Tuning an antibody Fv against a STAS domain protein

The target is a STAS domain-containing protein from Paenibacillaceae, possibly a single domain of it, and the binder is an antibody Fv. Every structure and every effect on binding described here comes from computation rather than experiment.

Target sequence: MSQHPYTIEVDQVIKTVHMAVNGVFSQEEYDSFVKDYIAKTSSIQASNFTLRVDCTQMALLGPGEVEKLKGSFARYKETGFAKIIFVISLQQTIIKMQLGRVAREAGLNNVDIVVQ

Starting design: VH: EVQLVQSGAEVKKPGASVKVSCKASGYTSTNLSIHWVRQAPGQGLEWIGGIIVYFGFEYYRRKFQGRVTMTADTSTSTVYMELSSLRSEDTAVYYCARMPLFPSAGGFGFHYWGQGTLVTVSS VL: DVQVTQSPSSLSASVGDRVTITCRSSQSVDDENILNTVSWYLHKPGKAPQLLIYDESNRESGVPDRFSGSGSGTDFTLTISSLQPEDFATYYCLQRYALSYTFGQGTKVEIK

This is the structural model for those sequences.
Amino acid sequence: MSQHPYTIEVDQVIKTVHMAVNGVFSQEEYDSFVKDYIAKTSSIQASNFTLRVDCTQMALLGPGEVEKLKGSFARYKETGFAKIIFVISLQQTIIKMQLGRVAREAGLNNVDIVVQ
Amino acid sequence: EVQLVQSGAEVKKPGASVKVSCKASGYTSTNLSIHWVRQAPGQGLEWIGGIIVYFGFEYYRRKFQGRVTMTADTSTSTVYMELSSLRSEDTAVYYCARMPLFPSAGGFGFHYWGQGTLVTVSS
Amino acid sequence: DVQVTQSPSSLSASVGDRVTITCRSSQSVDDENILNTVSWYLHKPGKAPQLLIYDESNRESGVPDRFSGSGSGTDFTLTISSLQPEDFATYYCLQRYALSYTFGQGTKVEIK
């Protein structure tokens, strides 16, 4: 479960950036995540792409993790994706509320939170 | 207002290295990069590489890989370019320039340039 | 590796002339999913380059209306509608293709 904290894969065929966020990041894992995100999204025409974030293995966030989430959402906004989809499980009611609030605070538009 | 101020002219012998600095006045955001461009006498502009300042993520033109290193010191808002194994054909004016990483940050172009640093490589 | 060719390499013109400079990329944008943008610069000896046009057609703040850019795919154009004395300089296009940046070889505009 915590063996790999995230994945980021660009699918040019269906024009989707597939992201998975697993558990909670250490500082080193967060830095790696941001570096990889920038490397993969700086080469694409992001306005043609959907960002799909699988949050189903994401741990409950404390205040420090919420601040990192705000930073990431600001970056998603600046990247300019056509659409952003957060995928959660039915049981993740608190995470759904955290994602919704932070998306609103970051001014993210075209966001859907979907249950898998 | 954003200004990029570069270090002064350098004279080097072949085989040496040179390190040129580029200091940004004001705040450096996480969503921009500093690039280096040179112009040799009688030649056009040539892109060398860039660095994403906040994360120290560098990318170089293939021609320069192995000879160029870019670093950033966020505490002083300064970026450095070091070019090693200098040859006479490396004689040029070296410019730093700033570009946003993403389109919503101001459009893709070198909106801000340093004043240039002359590097002369001679025996 | 993307190569970028400007035409012409040089030209002579008079004040008031319409000047057109073209920039052609060796790599067609075959994949709309890869970031590809063109910008144009003016460069005079002893001064830093100056951005004129970004994202193919957007004029940088402070750049006079006589400068315009157009084009898509592999072919891009900078137009100066009425050349002024301060416009005698060398002009460069820059193509960004993903994280690769390539300048054209330049077009020197000289007074006739």

Residues are numbered sequentially along each chain. The heavy chain sits against two helical stretches of the target. On one, heavy F55 touches target V34 and I38, heavy F57 covers target K35 and A39, and heavy L101 meets target I38. On the other, heavy F102 rests on target E78 and T79, while heavy N31 and S104 hydrogen-bond to that glutamate.

The light chain gathers around target S42 to Q45, where light N33, L35 and R96 hydrogen-bond to the backbone and light A98 and L99 add packing. Light E32 forms a salt bridge with target K15. Each candidate is made from and compared with the working design, meaning the best design so far.

1. Heavy F102R, in CDR-H3, is predicted to weaken binding greatly. The phenylalanine lies against target E78 and T79, whereas the arginine version cannot be placed on the target with confidence. A nearby glutamate might seem to invite a positive charge, but the result suggests that this site prefers a nonpolar ring. The starting design remains the working design.

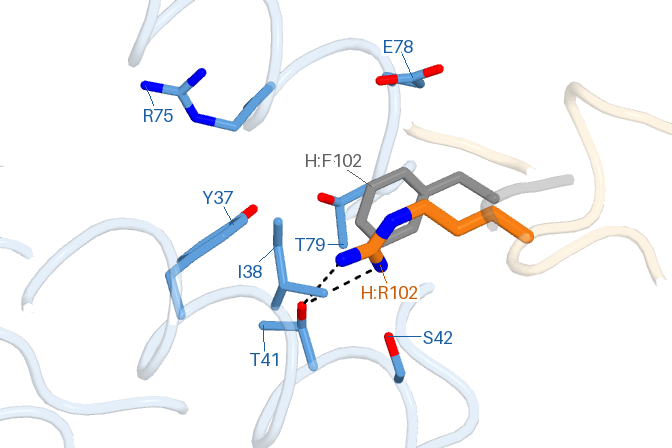
Heavy F102R, with the old side chain in gray, the new one in orange, and target residues including I38, R75, E78 and T79 in blue. Each close-up shows one of several predicted models, with close polar atoms joined by dashes; only those that persist from model to model count as bonds in the text.

2. With heavy N31T in CDR-H1 and heavy F102E, the candidate is expected to be a much weaker binder. Both original residues contact target E78, and no reliable arrangement emerges for their replacements. Putting one carboxylate near another is a plausible cost, although the two mutations cannot be judged separately. Neither is kept.

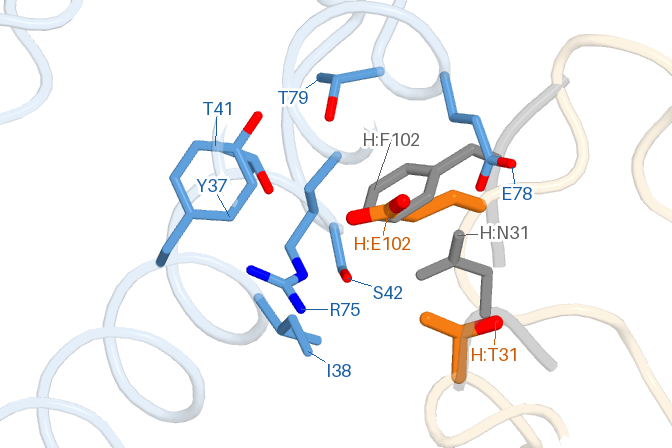
Heavy F102E and N31T, shown with target Y37, I38, R75, E78 and T79.

3. Heavy F55Y, in CDR-H2, leaves predicted binding about the same. Tyrosine preserves the ring's contacts with target V34 and I38 and adds a hydrogen bond to target R75. That bond may only repay the cost of taking two polar groups away from water. The working design keeps phenylalanine.

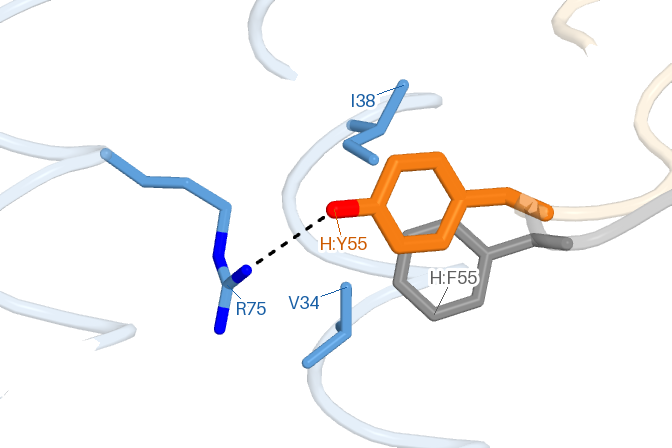
Heavy F55Y beside target V34, I38 and R75.

4. Together, heavy F57L in CDR-H2 and heavy L101I in CDR-H3 are predicted to strengthen binding. Heavy L57 retains the contacts with target K35 and A39 and also reaches target I38, which heavy I101 touches just as leucine does. The unchanged heavy F102 gains packing against target Y37, I38 and R75. The reshaped nonpolar side chains may let the loops settle more closely, though neither mutation can be credited alone. Both enter the working design.

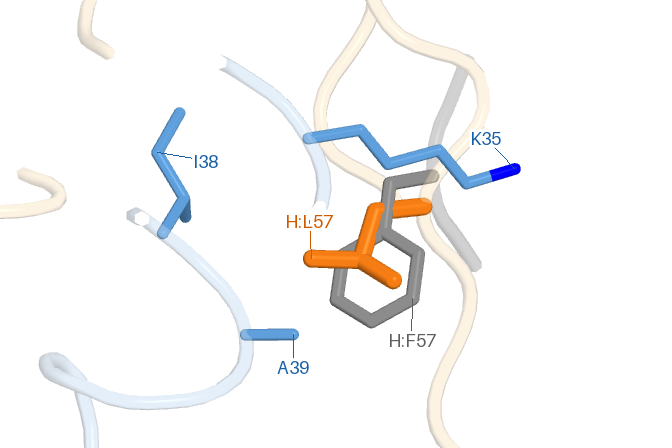
Heavy F57L with target K35, I38 and A39.

5. The heavy F102L candidate is expected to be a weaker binder. Phenylalanine now spans both helical stretches, touching target Y37, I38, R75, E78 and T79, and of these leucine keeps only E78. Light E32 gains some packing on target K15, apparently too little to compensate. Hydrophobicity without the ring's breadth seems insufficient, so phenylalanine stays.

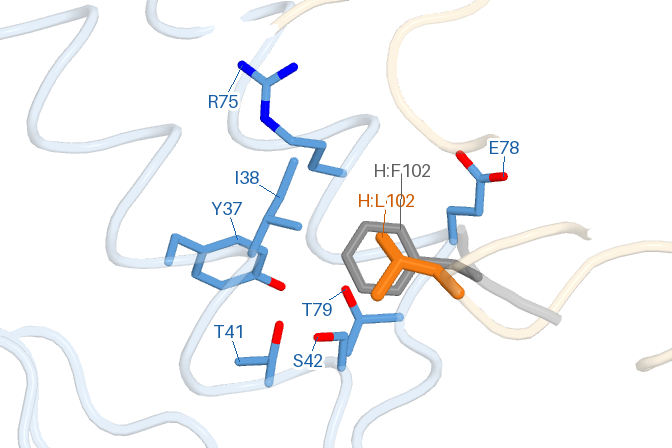
Heavy F102L among target Y37, I38, R75, E78 and T79.

6. Combining heavy L57D with light A98T, in CDR-L3, is predicted to weaken binding sharply. The aspartate still touches target K35 but gives up target I38 and A39, and the threonine only grazes target S43. Other contacts rearrange, with light N33 leaving target K15 and light L99 leaving target S42. A charge beside a nonpolar patch is a likely penalty, but this pair alone cannot establish it. Both mutations are dropped.

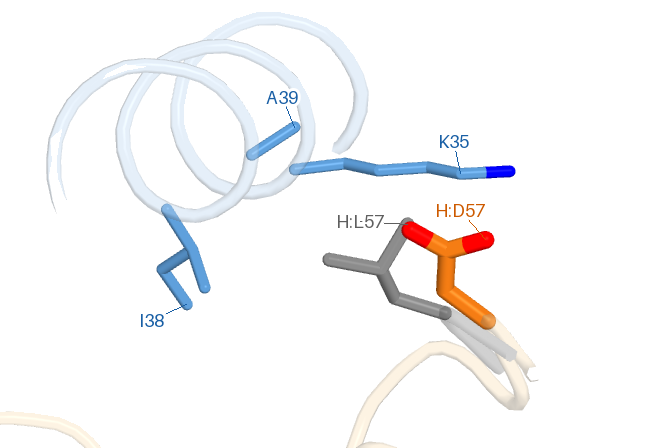
Heavy L57D next to target K35, I38 and A39.

7. Light L35R, in CDR-L1, is expected to give a weaker binder. The backbone hydrogen bond with target S43 survives, but the side chain trades nonpolar target I44 for polar target S43 and Q45. Heavy F102, light N33 and light L99 also lose some packing. Leaving the isoleucine probably contributes to the decline, and leucine is retained.

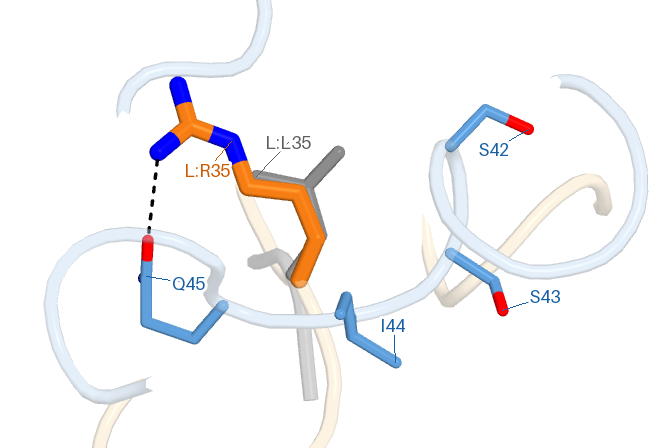
Light L35R along target S42, S43, I44 and Q45.

8. Heavy S104R, in CDR-H3, is predicted to strengthen binding. Serine touches target E78 and hydrogen-bonds to its backbone. Arginine keeps the packing and bonds backbone to backbone, while neighboring heavy A105 comes into contact with the same glutamate. No salt bridge appears, so the gain may reflect a better-seated loop. The mutation is carried forward.

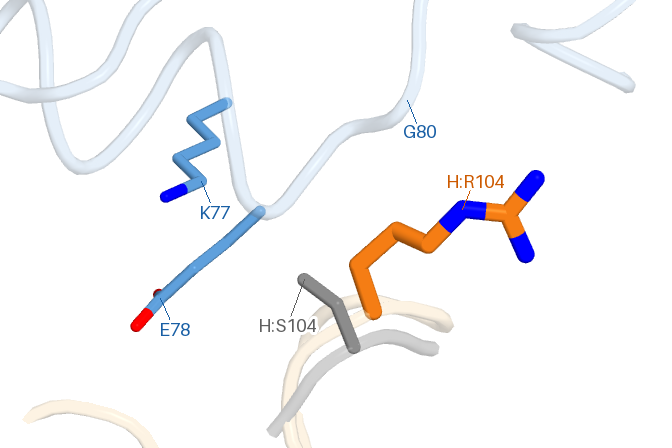
Heavy S104R near target K77, E78 and G80.

9. One residue along, heavy A105R is expected to make a far weaker binder. Like alanine, arginine rests against target E78, and it even adds a salt bridge. These contacts do not explain the loss, though confining and dehydrating a long charged side chain could cost more than the ion pair returns. Alanine stays.

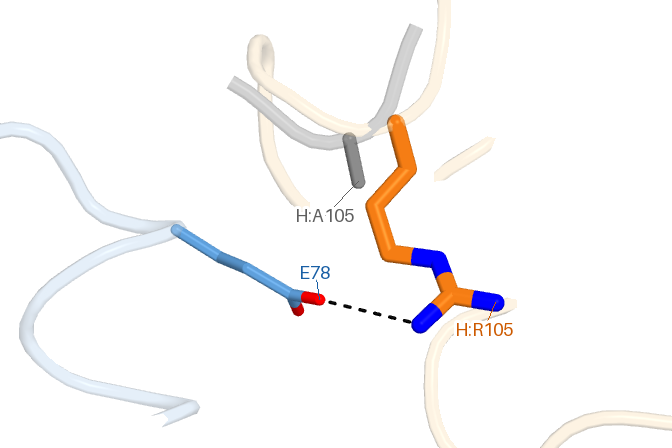
Heavy A105R and target E78.

10. Heavy I52V, in CDR-H2, yields a candidate expected to be a stronger binder. Isoleucine scarcely reaches target I38, yet the smaller valine packs against it, and the contact between heavy I101 and that residue is renewed in this model. Removing one carbon may let both side chains fit around the target isoleucine. This becomes the working design.

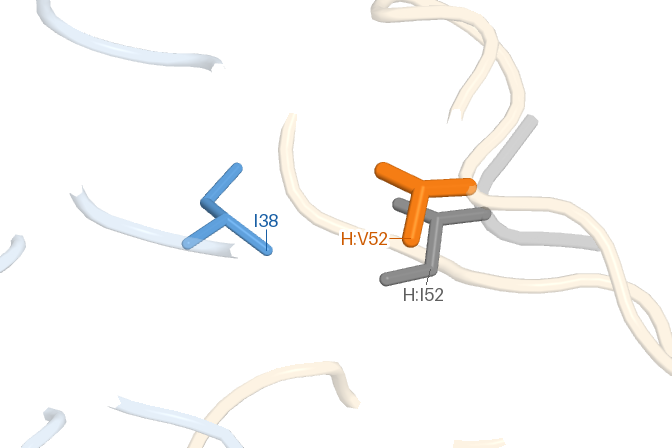
Heavy I52V with target I38.

11. Heavy L57F and heavy R104H, made together, are predicted to weaken binding. The restored phenylalanine touches target I38 and A39 but loses target K35, while histidine reproduces arginine's contacts with target E78 and G80. Heavy I101 moves from target I38 to S42, which heavy F102 also picks up and light L99 lets go. Disturbed packing may be responsible, but the share of each mutation is unknown. Neither is adopted.

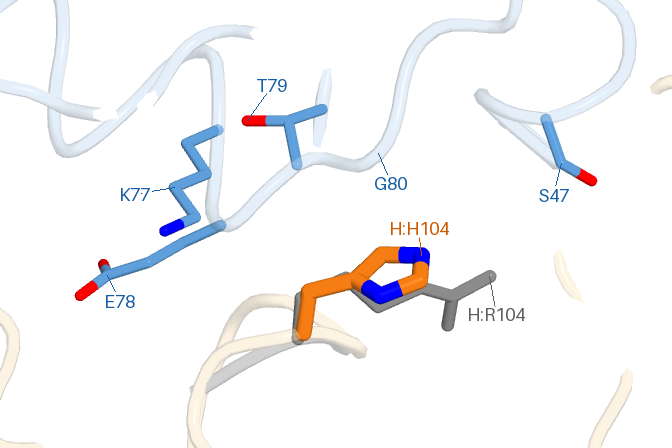
Heavy R104H beside target K77, E78, T79 and G80.

12. Light L35M makes little difference to predicted binding. Methionine preserves both the backbone bond to target S43 and the contact with target I44, adding some packing on the serine. Set beside the arginine result, this suggests that the position needs a nonpolar side chain against target I44. Leucine remains in place.

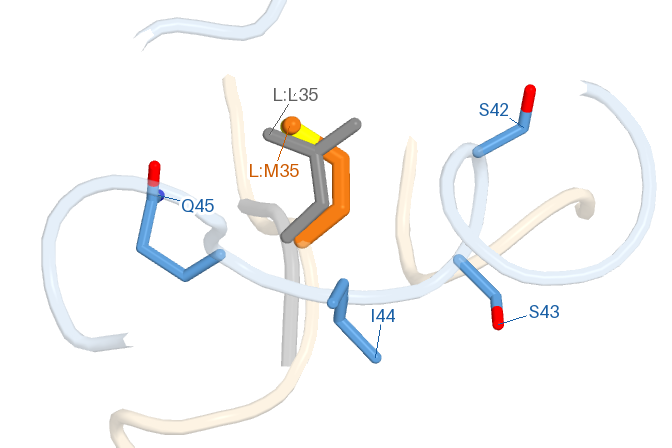
Light L35M with target S42, S43, I44 and Q45.

13. A weaker binder is expected from heavy V52L. Leucine still touches target I38, but heavy I101 loses its own contact there, while heavy F102 gains one with target T41. Since isoleucine and leucine both fare worse than valine, space at this position is probably limited. Valine is kept.

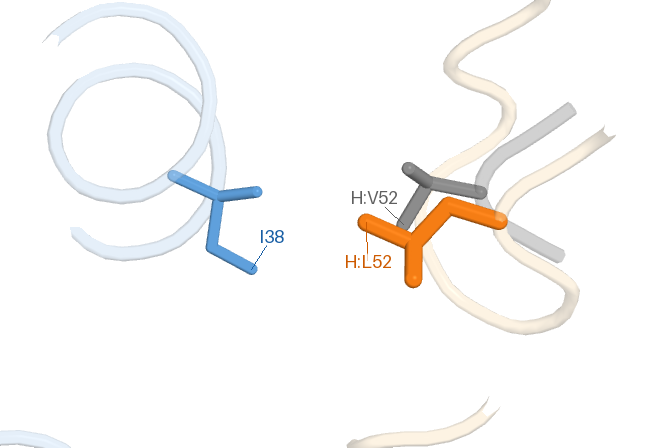
Heavy V52L next to target I38.

14. Light A98Y is predicted to weaken binding. Tyrosine has the same partner as alanine, target S43, but adjacent light L99 comes away from target S42, and light E32 gains packing on target K15. The bulky ring may unsettle CDR-L3 without finding a new partner of its own. The mutation is set aside.

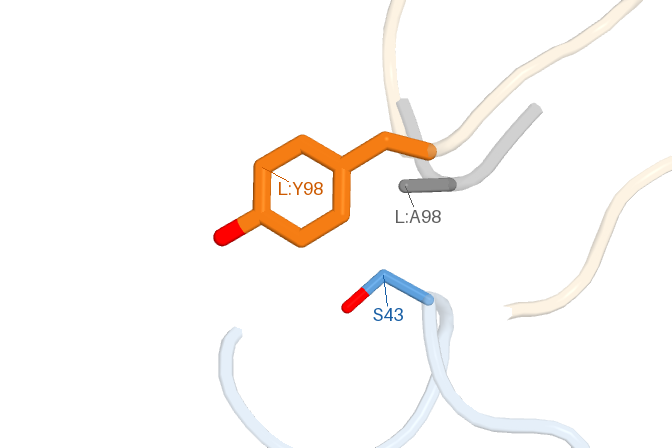
Light A98Y beside target S43.

15. With heavy I101D, the design is expected to be a much weaker binder. Isoleucine lies against target I38, whereas aspartate finds no lasting contact and the Fv shifts on the target. Heavy R104 loses its backbone bond to target E78, and heavy A105 loses its packing there. A nonpolar anchor here appears to support the rest of CDR-H3, and isoleucine stays.

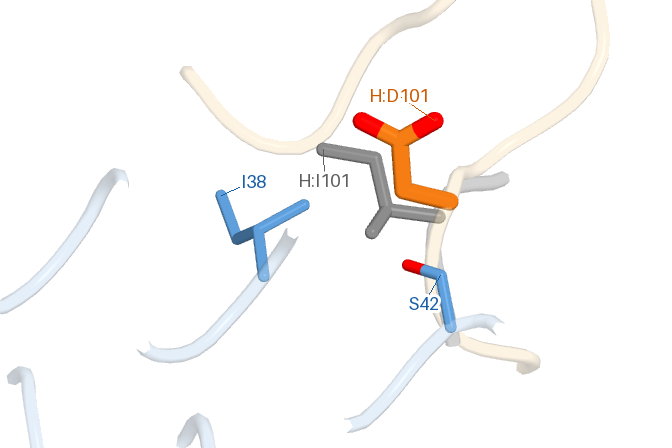
Heavy I101D with target I38 and S42.

16. Light A98T, this time alone, leaves predicted binding essentially unchanged. Threonine maintains the contact with target S43, while light N33 switches a hydrogen bond from target Q12 to N48 and heavy F55 loses target I38. This tolerance points to heavy L57D as the main liability in candidate 6, although the working design has changed since then. Alanine is retained.

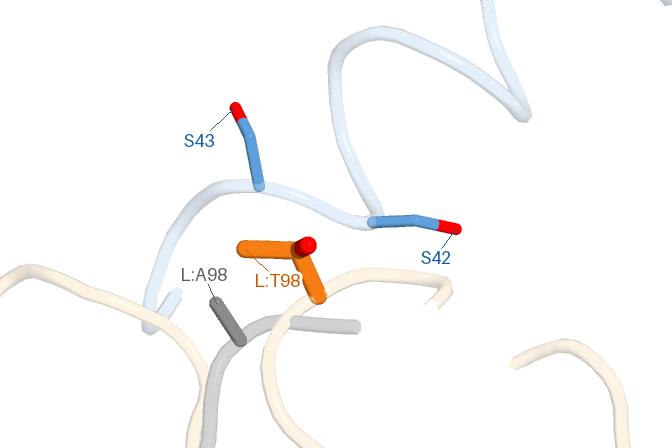
Light A98T near target S42 and S43.

17. The heavy R104K candidate is expected to bind about as well as the working design. Lysine makes the same backbone bond with target E78 and the same contacts with target E78 and G80. Arginine's guanidinium group therefore seems dispensable when another long, positive side chain takes its place. The working design keeps arginine.

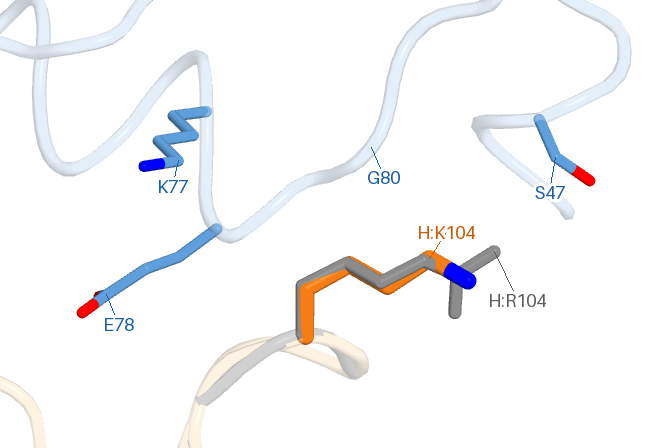
Heavy R104K among target S47, K77, E78 and G80.

The best design overall is candidate 10, which carries heavy I52V, F57L, L101I and S104R with an unchanged light chain. It is expected to be a much stronger binder than the starting design, and its interface is modelled with confidence.

Final design: VH: EVQLVQSGAEVKKPGASVKVSCKASGYTSTNLSIHWVRQAPGQGLEWIGGIVVYFGLEYYRRKFQGRVTMTADTSTSTVYMELSSLRSEDTAVYYCARMPIFPRAGGFGFHYWGQGTLVTVSS VL: DVQVTQSPSSLSASVGDRVTITCRSSQSVDDENILNTVSWYLHKPGKAPQLLIYDESNRESGVPDRFSGSGSGTDFTLTISSLQPEDFATYYCLQRYALSYTFGQGTKVEIK

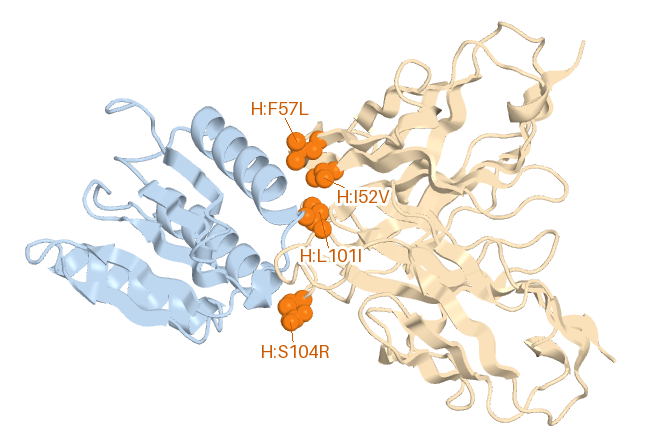
The whole final complex, with the target in pale blue, the binder in pale orange and the side chains that differ from the start as orange spheres.

Against this target, the predictions favor a closely fitted nonpolar cluster around target I38: a compact valine at heavy 52, phenylalanine or tyrosine at heavy 55, and leucine at heavy 57 paired with isoleucine at heavy 101. At heavy 102 they favor phenylalanine, which bridges the two helical stretches and outperforms every replacement tried. Beside target E78, they prefer arginine or lysine at heavy 104, held by a backbone hydrogen bond, followed by a small alanine at heavy 105.

On the light chain, the favored designs preserve the hydrogen bonds to the backbone of target S42, S43 and Q45 and the salt bridge to target K15, with leucine or methionine at light 35 and a small residue at light 98. The predictions argue against charge at heavy 101, 102 and 105, and probably at heavy 57, and against extra bulk at heavy 52 or light 98. An added hydrogen bond or salt bridge is not enough by itself to improve predicted binding, which seems to depend more on how well neighboring side chains fit the target together.